# Antibody edits against a cyanobacterial Hfq-related protein

The antibody Fv covers a surface of strands and adjoining loops on an Hfq-related RNA-binding protein from Cyanophyceae. Hydrophobic, polar and charged side chains lie close together there. All structures are models, and the effects on binding are computed estimates that no experiment has checked.

Target: MAEITIAIGNNKGKSSTSNEQMSELDVNLPSTRQTQGSIKDKIEVSIKLLTGDVFVGRIVWQDPECLFFTDANERKTLISRRAIAYIQYQ

Starting design: VH: EVQLQQSGAELVKPGASVKLSCKASGYTFTRSTMHWVKQRPGRGLEWIGRIIPEDGSTKYNLKFKSKATLTVDKPSSTAYMQLSSLTSEDSAVYYCARDPGPNIPDGMYWGQGTTLTVSS VL: QAVVTQESALTTSPGETVTLTCRSSTGAVTTGHFPNWVQEKPRHLFTGLIGGTSFRYPGVPARFSGSLIGNKAALTITGAQTEDEAIYFCALTYEAVAVFGGGTKLTVL

Backbone model:
């Protein structure tokens, strides 16, 4: 049930960007920073997938390939970045 | 078209149990969440709980945790709510409501309601 | 336990803009409360309008919009119509438990 979650917006400043297994996450990208801010502030987002599916909830954590998402029902979804058409931040 | 067909009205005696049903059609049953809601005249709506048909996981309002049991039957696309140890406080209209979930972005639909009367 | 509060009744006229509000006893309503708006018409006809803060469900008329205003969730009907006369419930979610407000009876004269 409970998943092990790595690297929620609590990363120590510089250490998450260089030598970890997930070192490809570029924290200098504006998109990465916006997403980290939304994770920290628990901002509601709407994620539209290329399949047409719509997710309403919040992003719990991110890595270079995926967003981990939860909704009002505590349904947890690992969303591939390649599947995303767009994200609407509230 | 999404439809939720609820079972017919029930008249039961105090202390009995009843099982209410909600048959879903027009969507993939396992890709949504089913909520149950109680309505009493003048008392508004009370959320009872929800079930995720894919894995059967449930969450209950604490007020209803010892009263209601939510289950599903995937082959028939039917959700059930069993209410136990009935009292007059359980007399109400009960609704199932389908939360569209993340995979099928269509509307949130409500069943027509089942009236339960608990009478001595 | 949280209490969700709505206006008991509001009156508007066709063509007017009206805003219904949804207040939490725990403090400011945030996106983490996943506000949800539901319309009840006579004979127990329930229609979901808004999920989350502002996501309008497919098929819901564009005159309905959701937002957060002044620490409350809000449902705005821009250009109310006579068929909008109904009872409107909001629900707020606290750790995956939903709590309904008492409902607002909207009269359109």
């Amino acid at each position: 049930m409970a998943e092990i979650t790595i690297a929620i917006g609590n990363n120590k400043g510089k250490s998450s960007t260089s030598n970890e297994q997930m070192s490809e996450l570029d924290v200098n990208l504006p998109s990465t920073r916006q997403t980290q801010g939304s994770i920290k502030d628990k901002i509601e987002v709407s994620i539209k997938l290329l399949t047409g599916d719509v997710f309403v909830g919040r992003i719990v954590w991110q890595d270079p390939e995926c967003l981990f998402f939860t909704d009002a029902n505590e349904r947890k979804t690992l969303i591939s970045r390649r599947a995303i058409a767009y994200i609407q931040y509230q | 078209e999404v439809q939720l067909q609820q079972s017919g009205a029930e008249l039961v005696k105090p202390g009995a149990s009843v099982k209410l049903s909600c048959k879903a059609s027009g969507y993939t049953f396992t890709r949504s969440t089913m909520h149950w809601v109680k309505q009493r005249p003048g008392r508004g709506l009370e959320w009872i709980g929800r079930i995720i048909p894919e894995d059967g996981s449930t969450k209950y309002n604490l007020k209803f945790k010892s009263k209601a049991t939510l289950t599903v039957d995937k082959p028939s696309s039917t959700a059930y709510m069993q209410l136990s140890s009935l009292t007059s406080e359980d007399s109400a209209v009960y609704y199932c409501a389908r939360d569209p979930g993340p995979n099928i972005p269509d509307g949130m639909y409500w069943g027509q309601g089942t009236t339960l009367t608990v009478s001595s | 336990q949280a209490v969700v509060t709505q206006e008991s009744a509001l009156t508007t006229s066709p063509g007017e803009t009206v805003t219904l509000t949804c207040r939490s006893s725990t403090g400011a309503v945030t996106t983490g409360h996943f506000p949800n708006w539901v319309q009840e018409k006579p004979r127990h006809l329930f229609t979901g309008l808004i999920g989350g803060t502002s996501f309008r469900y497919p098929g819901v008329p564009a005159r309905f919009s959701g937002s957060l205003i002044g620490n409350k969730a809000a449902l705005t009907i821009t250009g109310a119509q006579t068929e909008d006369e109904a009872i409107y419930f909001c629900a707020l979610t606290y750790e995956a438990v939903a709590v309904f407000g008492g409902g607002t009876k909207l009269t359109v004269l």

Numbering runs sequentially along each chain. Antibody residues are marked VH or VL, and unmarked residues belong to the target.

## Round 1: VL Phe55 to Met

VL Phe55 to Met, in CDR-L2, is computed to be neutral. The starting design has no reliably placed binding pose, so there are no old contacts to compare. The flexible methionine rests against target Ser46 and Val56, but brings no overall gain, and the start remains the running best.

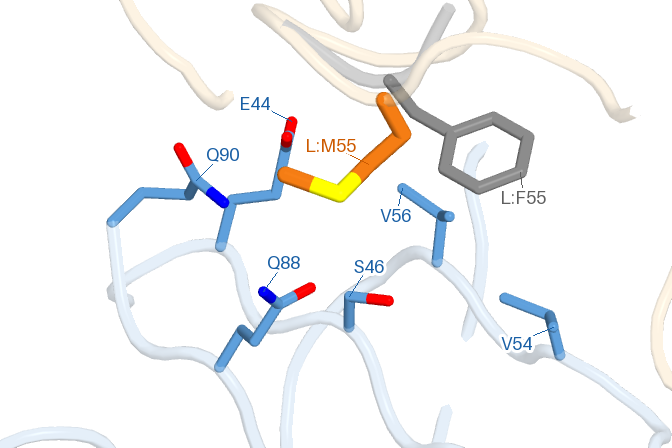
VL Phe55 to Met near Ser46, Val54 and Val56, with the old side chain gray, the new one orange and target residues blue. In every panel, a dashed line is a polar contact in that particular model; the text counts only contacts that most of the models share.

## Round 2: VH Asp99 to Glu, VH Pro102 to Tyr, VL Thr93 to Val

Together, VH Asp99 to Glu, VH Pro102 to Tyr and VL Thr93 to Val make no computed difference. They lengthen an acid and add an aromatic ring in CDR-H3, and remove a hydroxyl in CDR-L3. The pose stays uncertain, leaving no contacts to interpret, and none is kept.

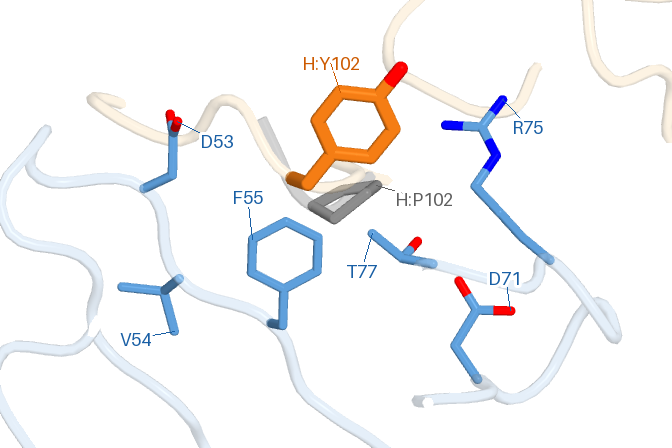
VH Pro102 to Tyr near target Phe55, Asp71 and Arg75.

## Round 3: VH Pro102 to Ser, VL Thr53 to Ser, VL Phe55 to Tyr

The combination of VH Pro102 to Ser, VL Thr53 to Ser and VL Phe55 to Tyr is also computed to be neutral. VH Ser102 lies against target Phe55, VL Ser53 hydrogen-bonds to Glu44 through backbone and side chain, and VL Tyr55 meets Val54 and Val56. These plausible contacts do not add up to an advantage, so the start stands.

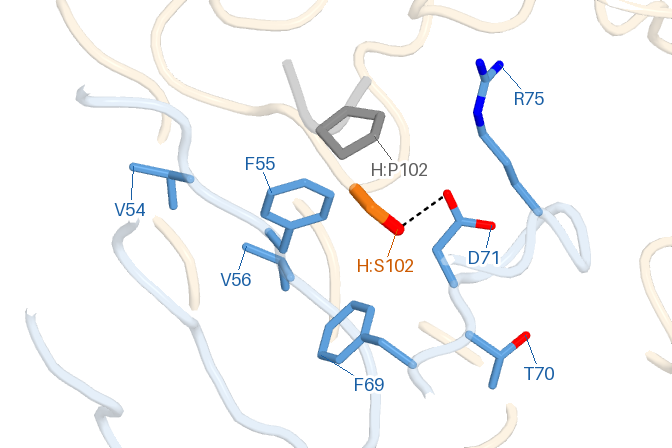
VH Pro102 to Ser near target Phe55, Val56 and Phe69.

## Round 4: VL Ala96 to Tyr

With VL Ala96 to Tyr, the computed outcome is essentially unchanged. The larger CDR-L3 side chain reaches target Ala72 and Glu74, but added bulk here seems insufficient to improve the design. Alanine stays.

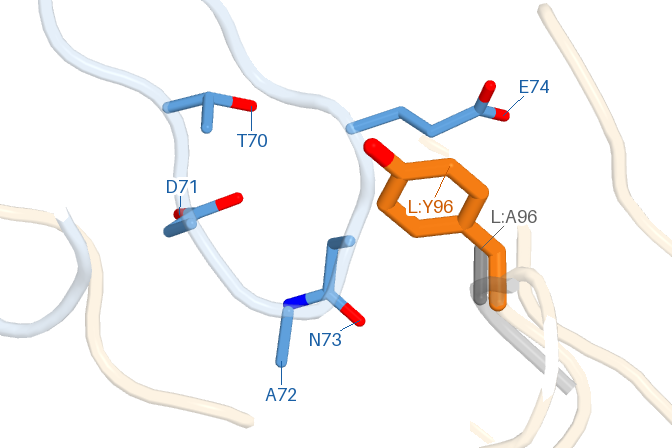
VL Ala96 to Tyr beside target Ala72, Asn73 and Glu74.

## Round 5: VL Phe34 to Arg

VL Phe34 to Arg is computed to be unfavorable. The edit replaces an aromatic ring in CDR-L1 with a flexible, positively charged side chain. Neither version has a dependable pose, so contacts cannot explain the decline. The edit is dropped.

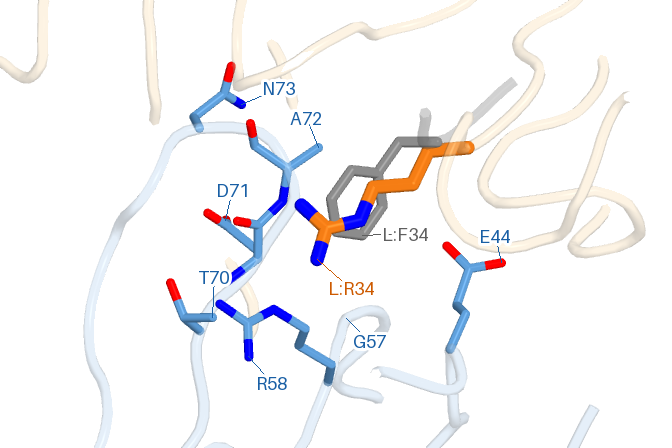
VL Phe34 to Arg near target Glu44, Arg58 and Asp71.

## Round 6: VH Pro105 to Tyr, VL Phe34 to Trp, VL Phe55 to Tyr

VH Pro105 to Tyr, VL Phe34 to Trp and VL Phe55 to Tyr are computed to be favorable as a set, and become the running best. A defined pose now appears. VL Trp34 spreads across target Glu44, Gly57, Arg58, Asp71 and Ala72, where glycine and alanine plausibly leave room for a broad ring. VL Tyr55 lies against Ser46 and Val56 and hydrogen-bonds to the Ser46 backbone.

VH Tyr105 makes no consistent contact, although replacing proline could change the shape of CDR-H3. No edit can take the credit alone, and VL Tyr55 also appears in the neutral set of round 3.

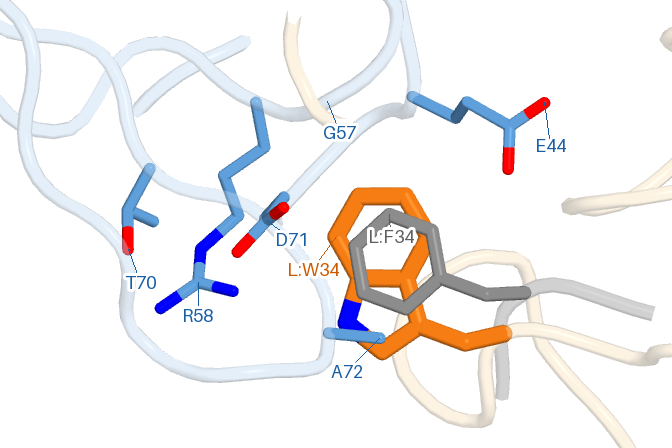
VL Phe34 to Trp among target Glu44, Gly57, Arg58, Asp71 and Ala72.

## Round 7: VL Ser54 to Lys

The single edit VL Ser54 to Lys is computed to be favorable and is carried forward. Serine only grazes target Glu44 and Gln90, whereas the longer lysine hydrogen-bonds to Gln90, probably thanks to its reach.

Other contacts shift too. VH Asn103 gains a hydrogen bond to the Val54 backbone and VH Tyr105 settles against Val54, while VH Pro102 leaves Arg75 and VL Thr53 loses its backbone bond to Glu44. The benefit may therefore extend beyond the lysine's own bond.

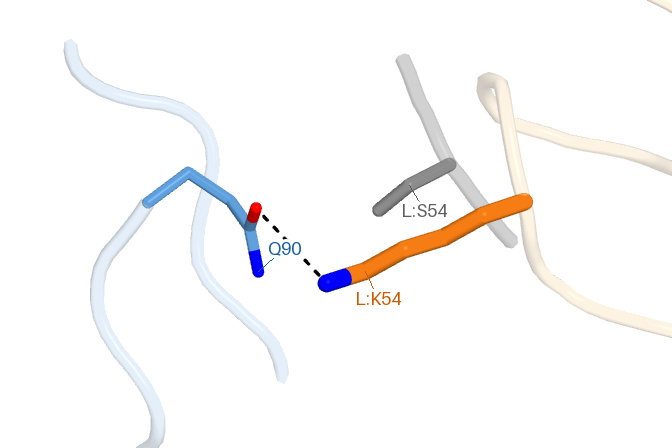
VL Ser54 to Lys beside target Gln90.

## Round 8: VH Ser32 to Leu, VH Gly101 to Ala, VH Asn103 to Met

Combining VH Ser32 to Leu, VH Gly101 to Ala and VH Asn103 to Met is computed to be strongly unfavorable. In the running best, the VH Ser32 backbone bonds to target Arg75, and VH Gly101 brushes Asp71. VH Asn103 lies against Asp53 and Phe55, hydrogen-bonding to Asp53 and the Val54 backbone.

The variant has no reliable pose. Crowding at the two small positions or loss of the asparagine's bonds could be responsible, but the effects cannot be separated. All three edits are discarded.

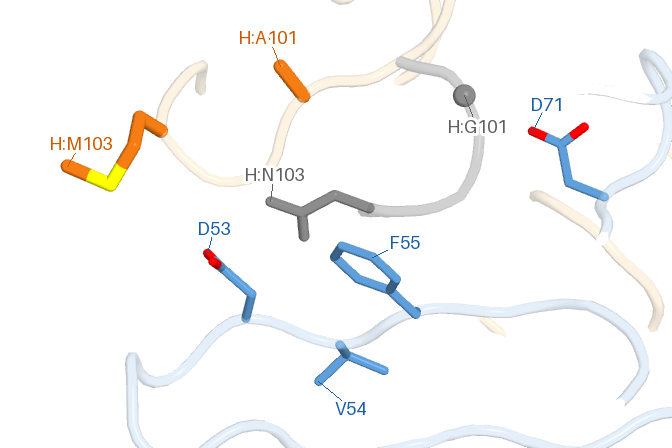
VH Asn103 to Met and VH Gly101 to Ala, laid onto the earlier design's pose, near target Asp53, Val54, Phe55 and Asp71.

## Round 9: VH Arg50 to Asp

For VH Arg50 to Asp, the computed effect is strongly unfavorable. This CDR-H2 arginine rests on target Asn73, hydrogen-bonds to its backbone and forms a salt bridge with Glu74. With aspartate the pose becomes uncertain, plausibly because a short acid cannot replace these contacts and would repel Glu74. Arginine is retained.

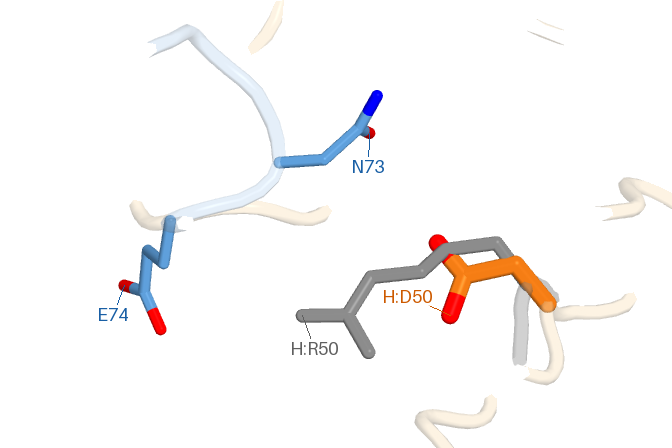
VH Arg50 to Asp near target Asn73 and Glu74.

## Round 10: VL Tyr55 to Lys

VL Tyr55 to Lys is likewise computed to be strongly unfavorable. Tyrosine at this stage covers target Ser46 and Val56 and hydrogen-bonds to Gln90, while lysine holds no lasting contact. VH Tyr105 gains contact with Asp53, but VH Asn103 loses its bond to the Val54 backbone. This partly hydrophobic patch appears to suit an uncharged side chain better, and tyrosine stays.

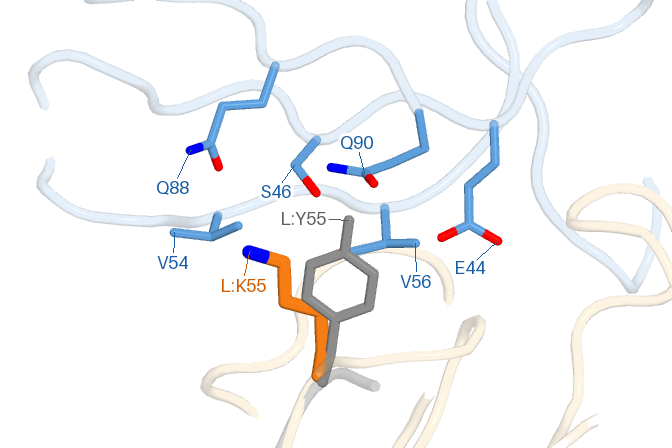
VL Tyr55 to Lys near target Ser46, Val56 and Gln90.

## Round 11: VH Ser32 to Gly

VH Ser32 to Gly, in CDR-H1, is computed to be favorable and joins the running best. The hydrogen bond to target Arg75 survives because it comes from the antibody backbone. Elsewhere, VH Asn103 loses its bond to the Val54 backbone. These contacts do not explain the gain, though glycine may let the loop adopt a less strained shape.

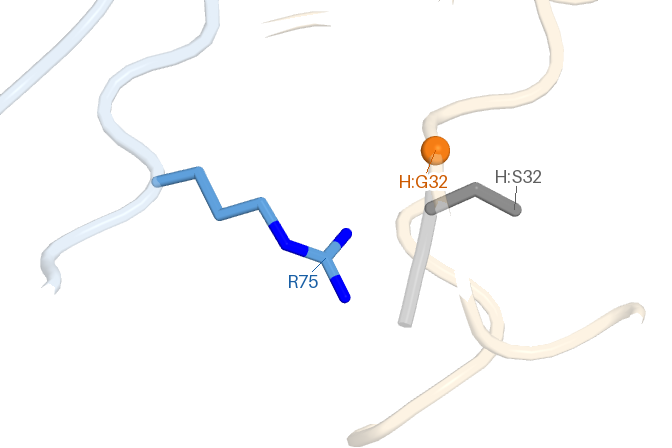
VH Ser32 to Gly beside target Arg75.

## Round 12: VH Thr33 to Pro, VH Ile104 to His, VH Tyr105 to His

Applied together, VH Thr33 to Pro, VH Ile104 to His and VH Tyr105 to His are computed to be strongly unfavorable. Beforehand, VH Thr33 touches target Asn73 and VH Tyr105 touches Val54. VH Ile104 sits against Val54 and Val56, with a backbone-to-backbone hydrogen bond to Val54.

Afterward, no pose is well defined. Polar histidines may suit the valines poorly, or proline may distort CDR-H1. The cause is unresolved, and the set is rejected.

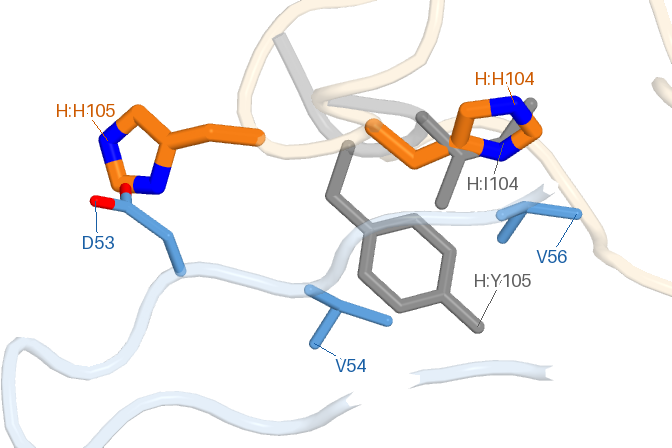
VH Ile104 to His and VH Tyr105 to His near target Asp53, Val54 and Val56.

## Round 13: VH Asn103 to Trp

The computed effect of VH Asn103 to Trp is favorable, making this the running best. Tryptophan gives up the asparagine's hydrogen bond to target Asp53, but keeps contact with Asp53 and Phe55 and extends to Arg75. A broad ring suits both aromatic and arginine neighbors, which may outweigh the lost bond.

Around it, VH Arg31 gains a salt bridge with Asp53, VH Pro102 returns to Arg75, and VL Ala96 meets Asn73.

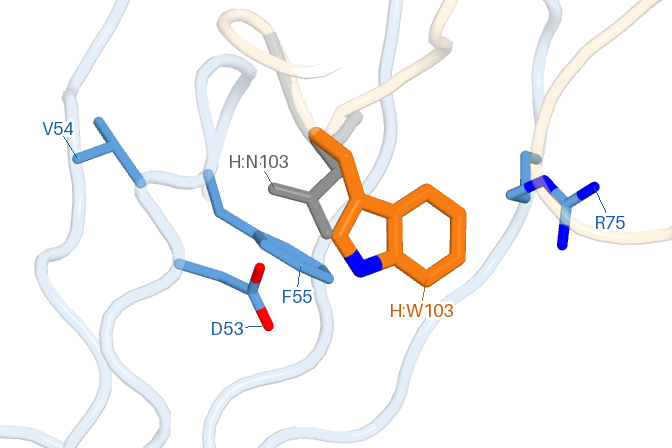
VH Asn103 to Trp among target Asp53, Phe55 and Arg75.

## Round 14: VL Ala96 to Gly

VL Ala96 to Gly is computed to be neutral. Alanine sits against target Asn73 and Glu74, while glycine only skims Ala72 and Glu74. A new salt bridge from VH Lys59 to Glu74 may offset the lost packing. The running best keeps alanine.

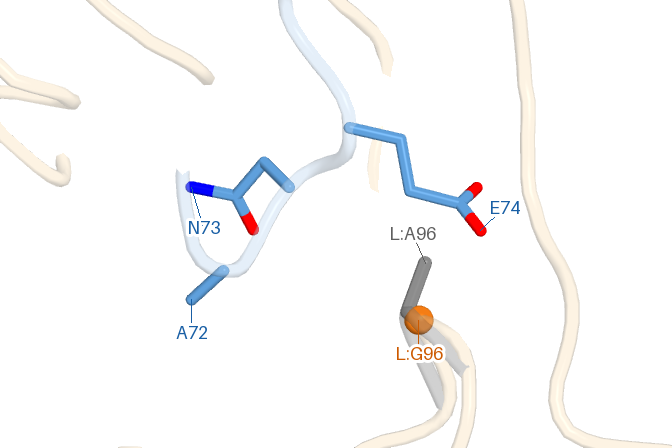
VL Ala96 to Gly near target Ala72, Asn73 and Glu74.

## Round 15: VH Ile104 to Pro

Changing VH Ile104 to Pro is computed to be strongly unfavorable. Proline still touches target Val56, but loses both the packing and the backbone hydrogen bond with Val54. Its lack of a backbone NH probably disrupts pairing with the target strand. VH Pro102 also leaves Phe69, and relieving the like-charge approach of VH Asp106 to Asp53 does not compensate. Isoleucine stays.

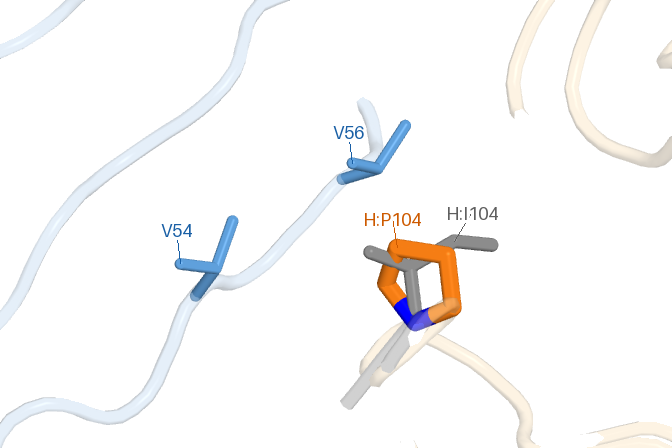
VH Ile104 to Pro beside target Val54 and Val56.

## Round 16: VH Arg50 to Pro

VH Arg50 to Pro is computed to be strongly unfavorable and is not kept. Proline makes only glancing contact with target Asn73, losing the hydrogen bond to its backbone and the Glu74 salt bridge. VL Ala96 also loses Asn73. Since both an acidic and an uncharged replacement fare poorly, the arginine's own contacts likely matter, although proline may also strain the backbone.

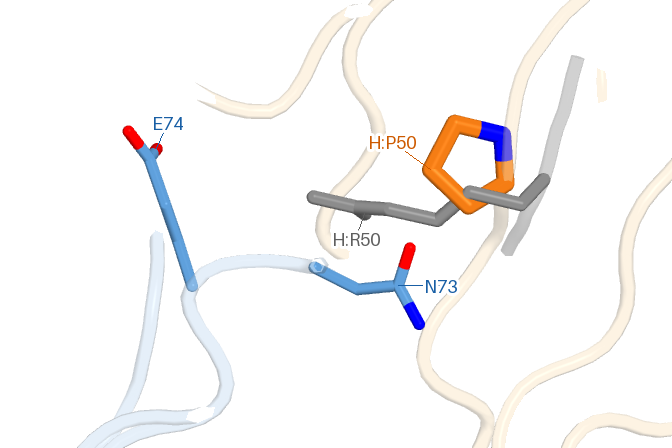
VH Arg50 to Pro near target Asn73 and Glu74.

## The resulting design

The overall best is the round 13 design, computed to be far more favorable than the start and modeled with a confident interface. It carries VH Ser32 to Gly, VH Asn103 to Trp, VH Pro105 to Tyr, VL Phe34 to Trp, VL Ser54 to Lys and VL Phe55 to Tyr.

Final design: VH: EVQLQQSGAELVKPGASVKLSCKASGYTFTRGTMHWVKQRPGRGLEWIGRIIPEDGSTKYNLKFKSKATLTVDKPSSTAYMQLSSLTSEDSAVYYCARDPGPWIYDGMYWGQGTTLTVSS VL: QAVVTQESALTTSPGETVTLTCRSSTGAVTTGHWPNWVQEKPRHLFTGLIGGTKYRYPGVPARFSGSLIGNKAALTITGAQTEDEAIYFCALTYEAVAVFGGGTKLTVL

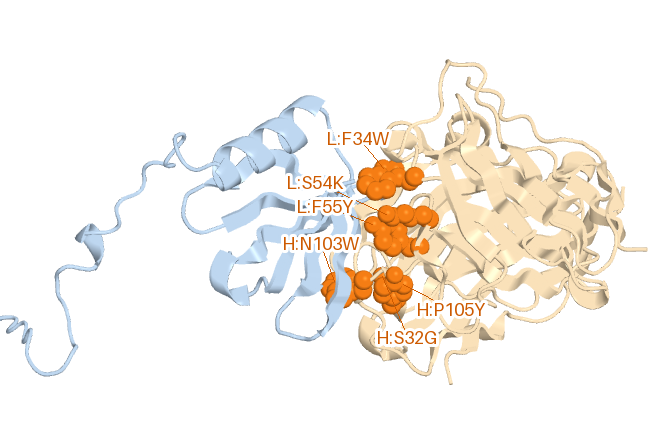
The whole final complex, with the target pale blue, the binder pale orange and side chains that differ from the start shown as orange spheres.

## What the predictions favor on this target

Along the target strand from Asp53 to Val56, the predictions favor backbone pairing covered by hydrophobic side chains. VH Pro102 pairs with Val56 and VH Ile104 with Val54, while a large aromatic at VH 103 spans Asp53, Phe55 and Arg75.

At Asn73 and Glu74, they favor a long, positive hydrogen-bond donor, VH Arg50. VH His35 and VH Asp99 also bond to Asn73. Arg75 pairs with VH Glu54 and the CDR-H1 backbone, where glycine is preferred to serine at VH 32.

On the VL side, the favored design places tryptophan at VL 34 over Gly57 and Ala72, and tyrosine at VL 55 against Val56, though neither gain is isolated. VL Lys54 supplies the reach to Gln90. VL 96 appears tolerant of changes in size.

The models argue against aspartate or proline at VH 50, proline at VH 104, lysine at VL 55 and, on the starting design, arginine at VL 34. The closeness of VH Asp106 to target Asp53 remains a possible weakness that no round tests directly.